# Shaping a minibinder against a Clostridioides difficile response regulator

We begin with a helical minibinder of 84 residues that has no settled place on its target: the modelling cannot say with any assurance how the two sit together. That target is a two-component response regulator from Clostridioides difficile.

Here is the target: MERNFITVQIGTNLCKINTKDILYFKSELRKLTVVTFDKTLEYYGKLNDMETVLPSNFIRTHQRYIVNLNHVDSITQTYAKVQNEKIPISRKKYQEVVGKFTRYMLES

And here is the starting design: QSLALNVVLQMLAFLAQMPEDLRKRALAFIRRYWKRNRDRLSEEDLLAIAGRLVQFFEENKDKSPEEIEELAEREIEREERKQQ

Here is the predicted structure of the unmutated complex.
Amino acid sequence: MERNFITVQIGTNLCKINTKDILYFKSELRKLTVVTFDKTLEYYGKLNDMETVLPSNFIRTHQRYIVNLNHVDSITQTYAKVQNEKIPISRKKYQEVVGKFTRYMLES
Amino acid sequence: QSLALNVVLQMLAFLAQMPEDLRKRALAFIRRYWKRNRDRLSEEDLLAIAGRLVQFFEENKDKSPEEIEELAEREIEREERKQQ
Repeated sequence: MERNFITVQIGTNLCKINTKDILYFKSELRKLTVVTFDKTLEYYGKLNDMETVLPSNFIRTHQRYIVNLNHVDSITQTYAKVQNEKIPISRKKYQEVVGKFTRYMLES
Repeated sequence: QSLALNVVLQMLAFLAQMPEDLRKRALAFIRRYWKRNRDRLSEEDLLAIAGRLVQFFEENKDKSPEEIEELAEREIEREERKQQ
């Protein structure tokens, strides 16, 4: 079952975000930053929790990043390119990320 | 499997070196092949053929898109015979 939306609390507001619009998540301290095509939003959360609710096209590339494979243009040994951003891929995640990206790329 | 990983890594290296137009055409061609044959061939065989096709598109990058795809069909026939 693929989720179309996630819901996040930003301040006192509950915000609904279409997963198709999400480029990547970044964690810093106790906050997550979700970057979409249009905007960047911050909220309290953990990447581990997001991994359990995000659709299968999202992958943990690094202890501090989750990327949406739908918007990855290319992958090197050290990063995934998303628009003008280079999202790091940790050494221990590289084989898993490369394999999943390749299957996703070839089966899309 | 480490063999499948080696094929994937080589394929991604060739794709990274390709001009954008060639890369998009190669992927579109390989996706069509993959979709049509996923029930007939194992994932391992499909990956091996995809890897060869990426290399083949790079080797023939000086040819027109129509010419590359025609030649790629012949390359697929050769590769499939090797795997039988």

Every structure and every effect on binding that I describe is predicted by computation, not measured. Each variant makes one substitution in the best design so far, which I call the parent sequence.

## Helices 3 and 2 of the binder

Our first variant is E43→Q, which removes a negative charge from helix 3. With the starting placement uncertain, we cannot say what E43 touches. Against the parent sequence, predicted binding is weaker. The variant has no dependable placement either, so there are no contacts to explain the result.

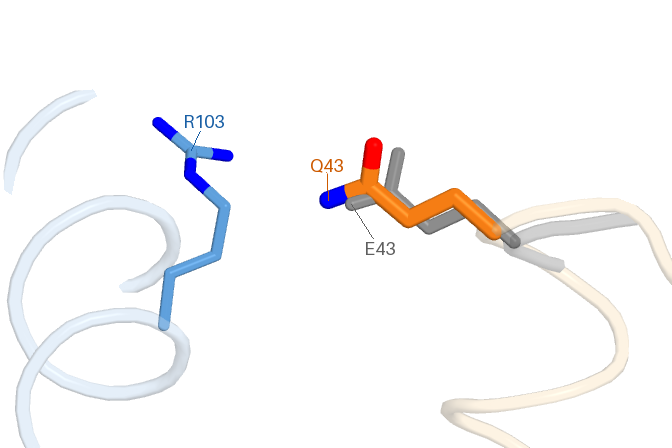
Binder substitution E43→Q near target R103, with the old binder laid onto the new pose, the old side chain gray, the new one orange and target residues blue. Each close-up shows one of several predicted models, with close polar atoms joined by dashes; the description keeps to bonds found in a majority of the models.

Next, R31→I replaces a long, positive side chain on helix 2 with a branched hydrocarbon. Again, the old residue's partners are unknown. Think of this one as a downgrade to predicted binding. The binder's position remains unresolved, which leaves the reason open, and we stay with the starting sequence.

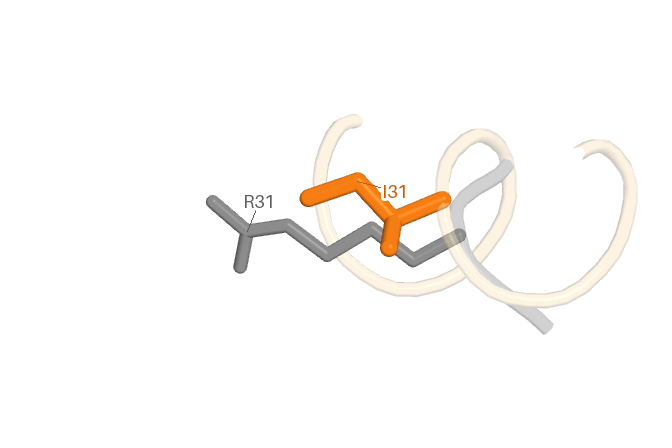
Binder substitution R31→I, with the old binder laid onto the new pose and no target residue close enough to draw.

## Helix 1 of the binder

The change now is V8→Q, from a short hydrophobic residue with no assignable contacts to a longer one ending in an amide. The effect on the binder's modelled hold: tighter. We now have a defined complex, in which Q8 lies against V98 and T102, a turn apart on a target helix. Glutamine's extra reach may be what lets it meet that surface. Q8 joins the parent sequence.

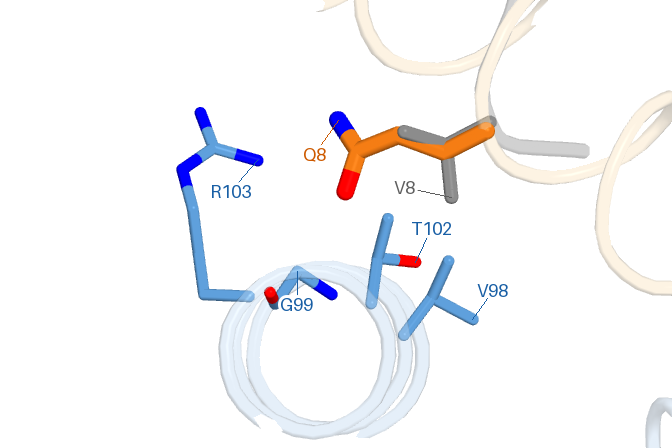
Binder substitution V8→Q beside target V98, G99, T102 and R103.

One turn back along the binder's helix, L5 touches target Q95 and V98, and L5→F puts an aromatic ring there. Compared with the parent sequence, computed binding is stronger. F5 keeps both partners and adds target Y94, probably because a broad, flat ring covers more of this patch than leucine can. We carry F5 forward.

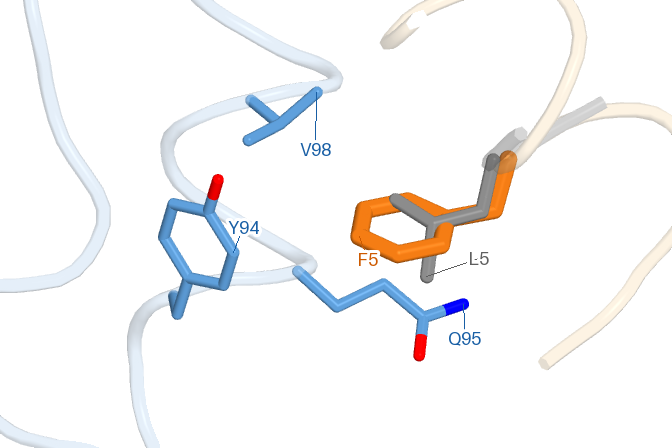
Binder substitution L5→F beside target Y94, Q95 and V98.

## Across binder helices 4, 3 and 1

Q83→A shortens a side chain on helix 4, near the binder's end, where glutamine makes no lasting contact with the target. Think of it as neutral for predicted binding. Alanine finds no partner either, so the interface presumably has little use for this position. The parent sequence keeps Q83.

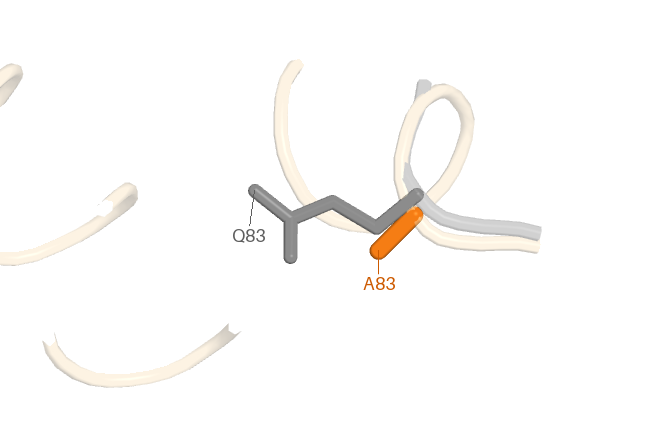
Binder substitution Q83→A, with no target residue near enough to draw.

On helix 3, L47 just grazes target T102 and L106. We make the change L47→F, and the modelled hold is neither tighter nor looser. F47 does settle against target T102, R103 and L106, and binder L27 picks up target M105, but binder A50 loses target L106. The gains and the loss may offset each other, and L47 stays in the parent sequence.

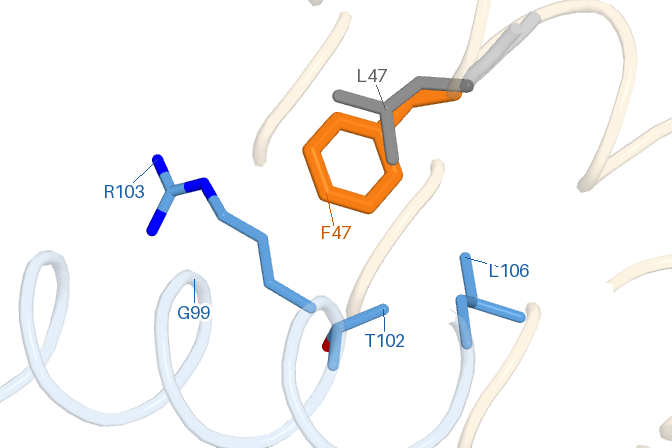
Binder substitution L47→F beside target G99, T102, R103 and L106.

Back on helix 4, E66→A removes a carboxylate that has no regular partner on the target. Set beside the parent sequence, this variant is predicted to bind about equally well. A66 also stays out of the interface, which suggests that this charge matters little to the target. We leave the substitution behind.

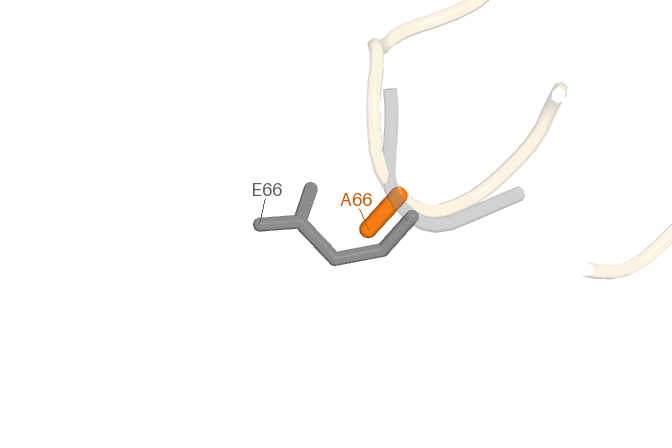
Binder substitution E66→A, with no target residue within drawing range.

On helix 1, Q8 now rests against target T102, and Q8→H exchanges its flexible amide for an imidazole ring. Think of this as a large downgrade to computed binding. The complex loses its well-defined arrangement altogether. Since both valine and histidine leave the placement uncertain, my inference is that this spot suits glutamine's slender, flexible shape, and that being polar is not enough. We keep Q8.

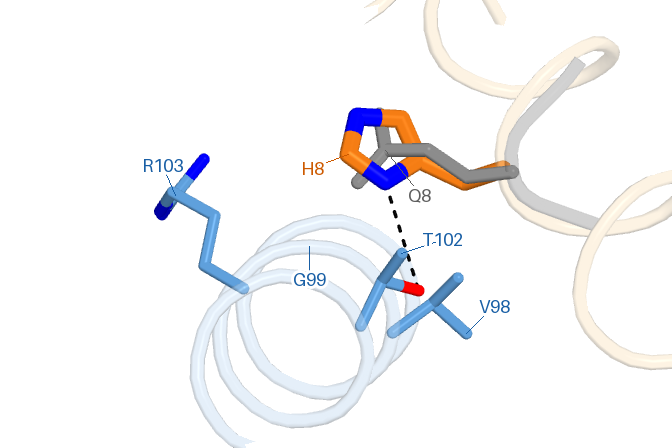
Binder substitution Q8→H beside target V98, G99, T102 and R103.

## Helix 3 opposite target T102 and L106

Binder L47 is still only brushing target T102 and L106. The change is L47→W, bringing in the largest aromatic side chain. The effect on the predicted hold: tighter. W47 makes fuller contact with both of those residues, and the surrounding interface shifts. Binder M11 and L12 gain target T102, and binder I30 gains target L106. Meanwhile, binder R31, W34 and E43 give up their packing against target S108, E107 and R103, respectively.

The broad indole ring seems to seat the binder's hydrophobic residues around target T102 and L106 in a way that leucine and phenylalanine do not. W47 enters the parent sequence.

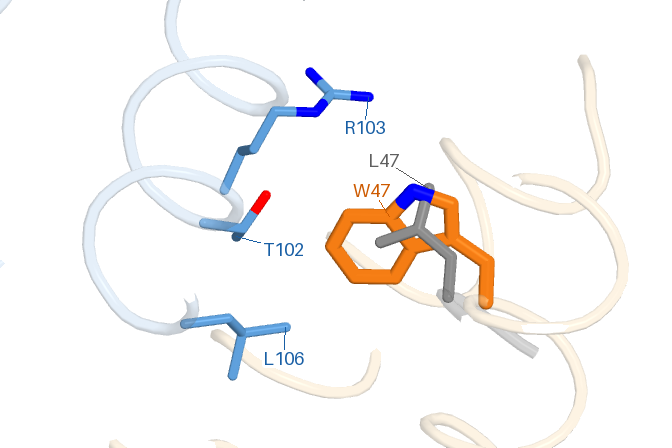
Binder substitution L47→W beside target T102, R103 and L106.

With W47 lying across target T102 and L106, we try W47→E, a negative charge in place of the ring. Against the parent sequence, modelled binding is weaker. E47 forms a salt bridge with target R103, while binder R31 gains packing with target S108 and binder W34 with target R103 and E107. But binder L12, I30 and K35 come away from target T102, L106 and E107, respectively. The charge pair apparently cannot repay the loss of the ring and the packing it supports.

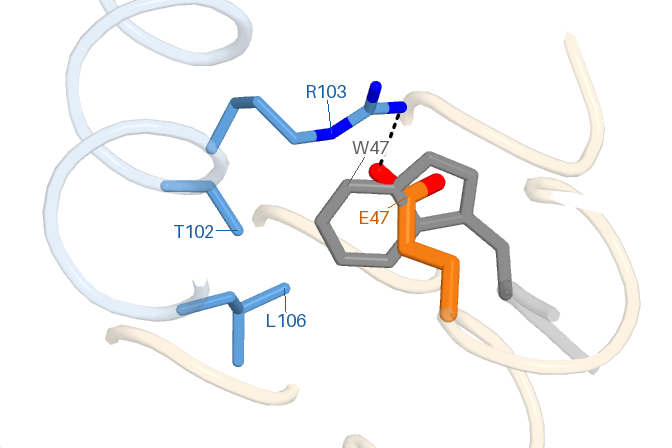
Binder substitution W47→E beside target T102, R103 and L106.

W47→S replaces that same tryptophan, still in contact with target T102 and L106, with a small hydroxyl side chain. Think of it as a major downgrade to predicted binding. S47 has no persistent partner, and binder L12, I30 and K35 lose the same contacts as with glutamate. Binder R31 and W34 gain packing with target S108 and E107, but binder E43 ends up near the like charge of target E107. Serine probably fares so poorly because it offers neither a broad surface nor a compensating salt bridge. W47 stays.

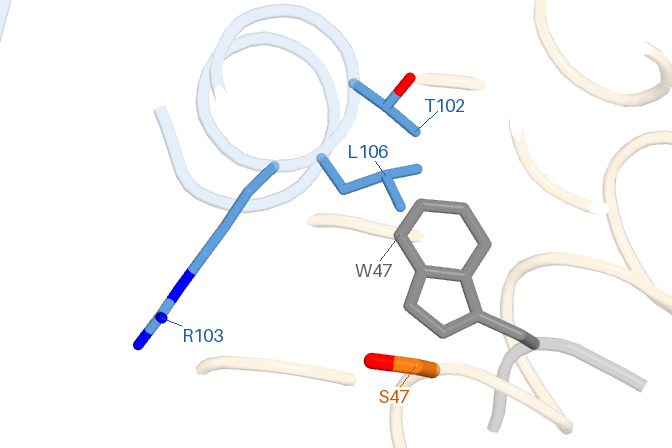
Binder substitution W47→S beside target T102, R103 and L106.

## The two ends of the target helix

At the C-terminal end of the target helix, binder R31 donates a hydrogen bond to the backbone of target M105 and leans on target L106. The change is R31→L, and the computed hold becomes far looser. L31 only skims target L106. Nearby, binder W34 loses its hydrogen bond to target E107, and binder K35 loses its packing with that residue. Leucine is shorter and its side chain cannot donate a hydrogen bond, which likely unsettles this whole end of the interface. We keep R31.

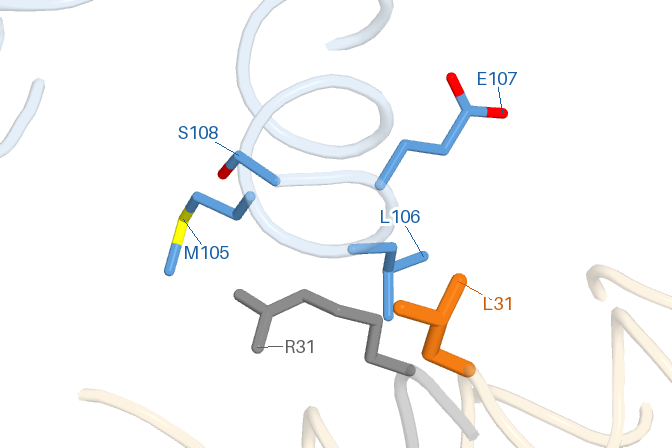
Binder substitution R31→L beside target M105, L106, E107 and S108.

At the other end, binder F5 covers target Y94, Q95 and V98. F5→H keeps a ring but makes it smaller and more polar. Relative to the parent sequence, predicted binding is much weaker. H5 retains only target Q95. Even leucine reaches target V98 from here, so the patch appears to reward hydrophobic surface, with phenylalanine the best fit of the three. F5 remains.

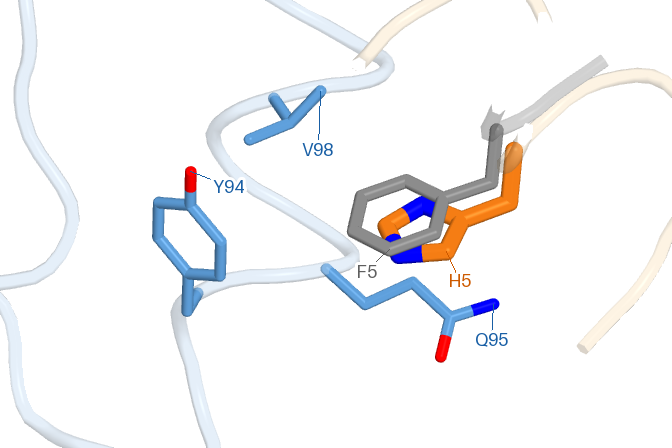
Binder substitution F5→H beside target Y94, Q95 and V98.

## Around target M105 and L106

On helix 3, A50 currently has no consistent contact with the target, and A50→V gives it a little more bulk. Think of this as an upgrade to modelled binding. V50 makes glancing contact with target L106, and binder W34 switches from hydrogen bonding with target E107 to resting against it. Valine may fill a small space at the edge of the interface, though such modest changes do not fully explain the gain. We carry V50 forward.

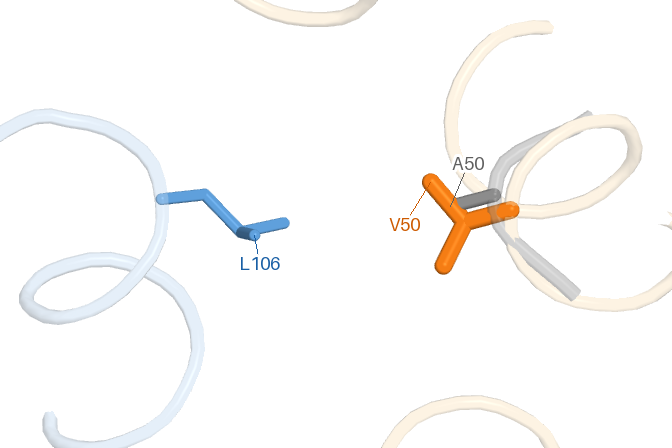
Binder substitution A50→V beside target L106.

On helix 1, M11 spans target T102 and L106. The change is M11→L, to a shorter, branched hydrophobic residue. The effect on the predicted hold: neither tighter nor looser. L11 keeps only target T102, binder L27 loses target M105, and binder E43 gains packing with target R103. The position seems to tolerate either side chain, and the parent sequence retains M11.

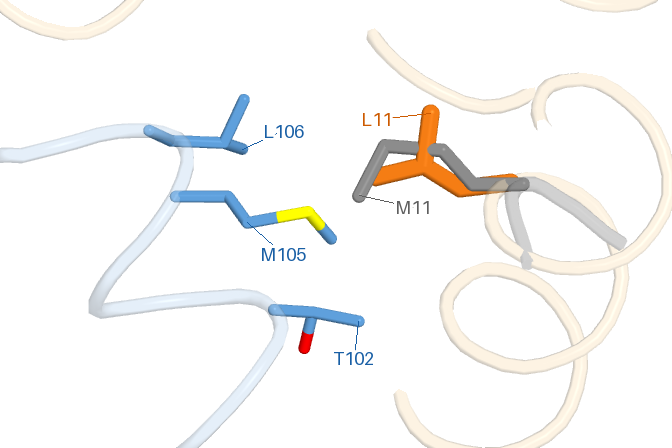
Binder substitution M11→L beside target T102, M105 and L106.

W47→F trims the double ring that meets target T102 and L106 to a single ring, this time with V50 next door. Against the parent sequence, computed binding is far weaker. F47 touches only target L106. Binder M11 loses target T102, binder R31 loses a hydrogen bond to the backbone of target S108, and binder W34 loses its packing with target E107. Recall that phenylalanine only matches leucine here. Together, the results suggest that the indole's size and shape matter more than aromatic character alone, and we keep W47.

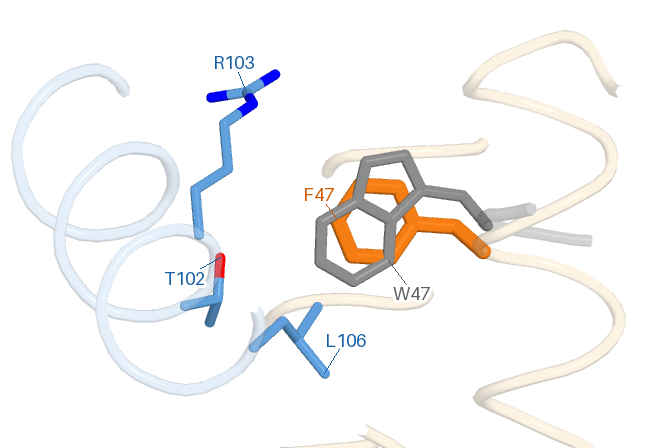
Binder substitution W47→F beside target T102, R103 and L106.

Binder R31 now hydrogen bonds to the backbone of target M105 and S108 while lying along target L106. R31→M offers a long, flexible chain without the charged tip. Think of it as a downgrade to predicted binding. M31 preserves the contact with target L106, but the hydrogen bonds are gone. Isoleucine, leucine and methionine all fall short of arginine, which points to its hydrogen-bonding tip as the likely missing piece. R31 stays.

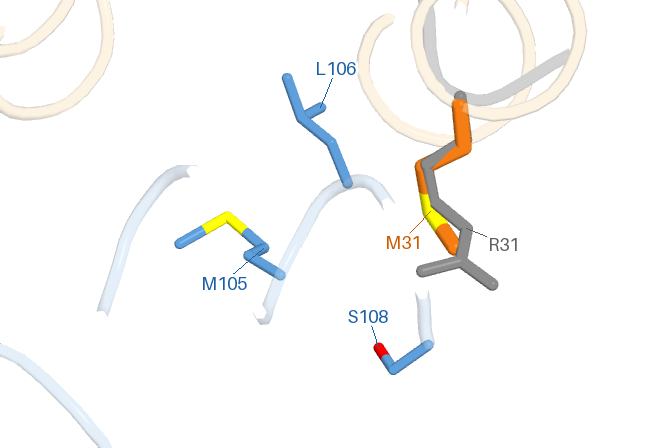
Binder substitution R31→M beside target M105, L106 and S108.

Binder V50 sits in light contact with target L106. We make the change V50→F, adding a full ring, and the modelled hold is looser. F50 engages target L106 more fully, yet binder M11 loses target T102 and L106, and binder L27 loses target M105. The ring may prop the neighbouring helices away from the target. Valine, which we keep, seems to offer a useful size between alanine and phenylalanine.

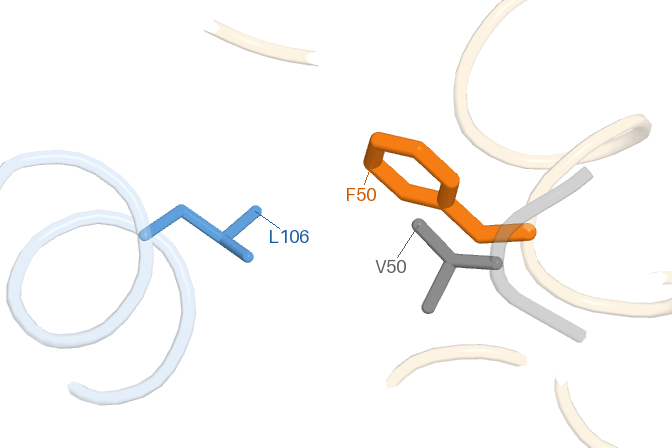
Binder substitution V50→F beside target L106.

On helix 1, F14→A removes a ring that has no sustained contact with the target. Compared with the parent sequence, predicted binding is roughly equivalent. A14 has no target partner either, and although binder L15 loses target M105, that appears to cost little. The parent sequence keeps F14.

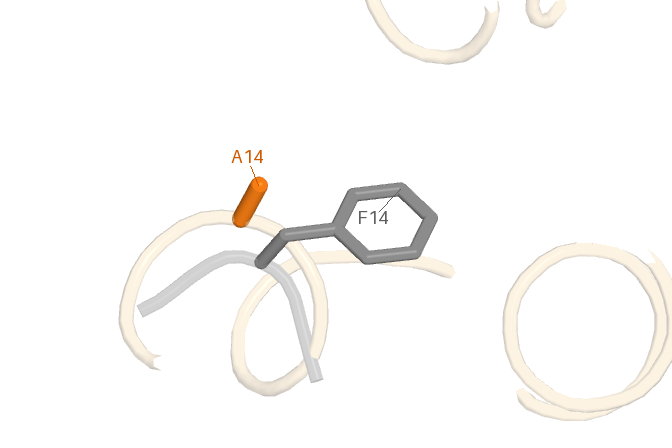
Binder substitution F14→A, with no target residue close enough to draw.

## The whole interface

The best design overall combines L5→F, V8→Q, L47→W and A50→V. It is predicted to bind far better than the starting design, through a confidently modelled interface.

Here is its sequence: QSLAFNVQLQMLAFLAQMPEDLRKRALAFIRRYWKRNRDRLSEEDLWAIVGRLVQFFEENKDKSPEEIEELAEREIEREERKQQ

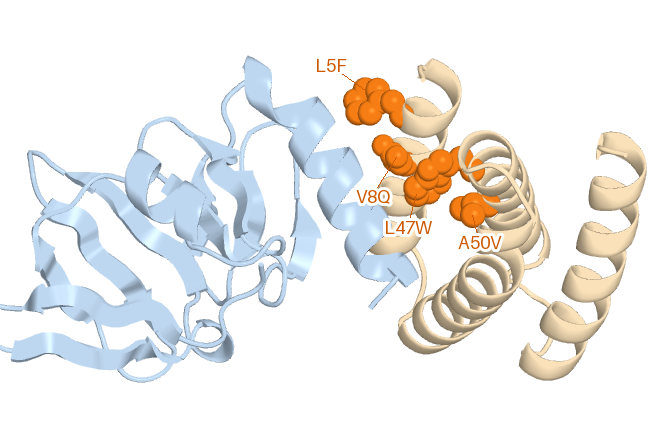
The whole final complex, with the target pale blue, the binder pale orange and the side chains that differ from the start as orange spheres.

So what does this target want from a binder? The predictions favor a largely hydrophobic cradle along the target stretch from Y94 to S108. On binder helix 1, they favor a nonpolar ring at position 5, covering target Y94, Q95 and V98, and a slender glutamine at position 8 against target T102. On helix 3, they favor tryptophan at position 47, across target T102 and L106, with a modest hydrophobic residue, valine, at position 50. Binder L9, M11, L12, L15, L27, I30 and W34 complete the cradle, although only M11 is varied here, and leucine serves about as well there.

Toward the target's C-terminus, the predictions favor polar contacts, above all arginine at binder position 31 to reach the backbone of target M105 and S108. In the final model, binder K35 also hydrogen bonds to the backbone of target S108, and binder E43 forms a salt bridge with target R103.

They argue against histidine at binder position 5 or 8, hydrophobic replacements for R31, glutamine in place of E43, smaller residues in place of W47, and a bulky ring at position 50. Trimming binder positions 14, 66 or 83 to alanine offers no predicted gain. Above all, they favor side chains that meet the target while letting their neighbours stay in contact too.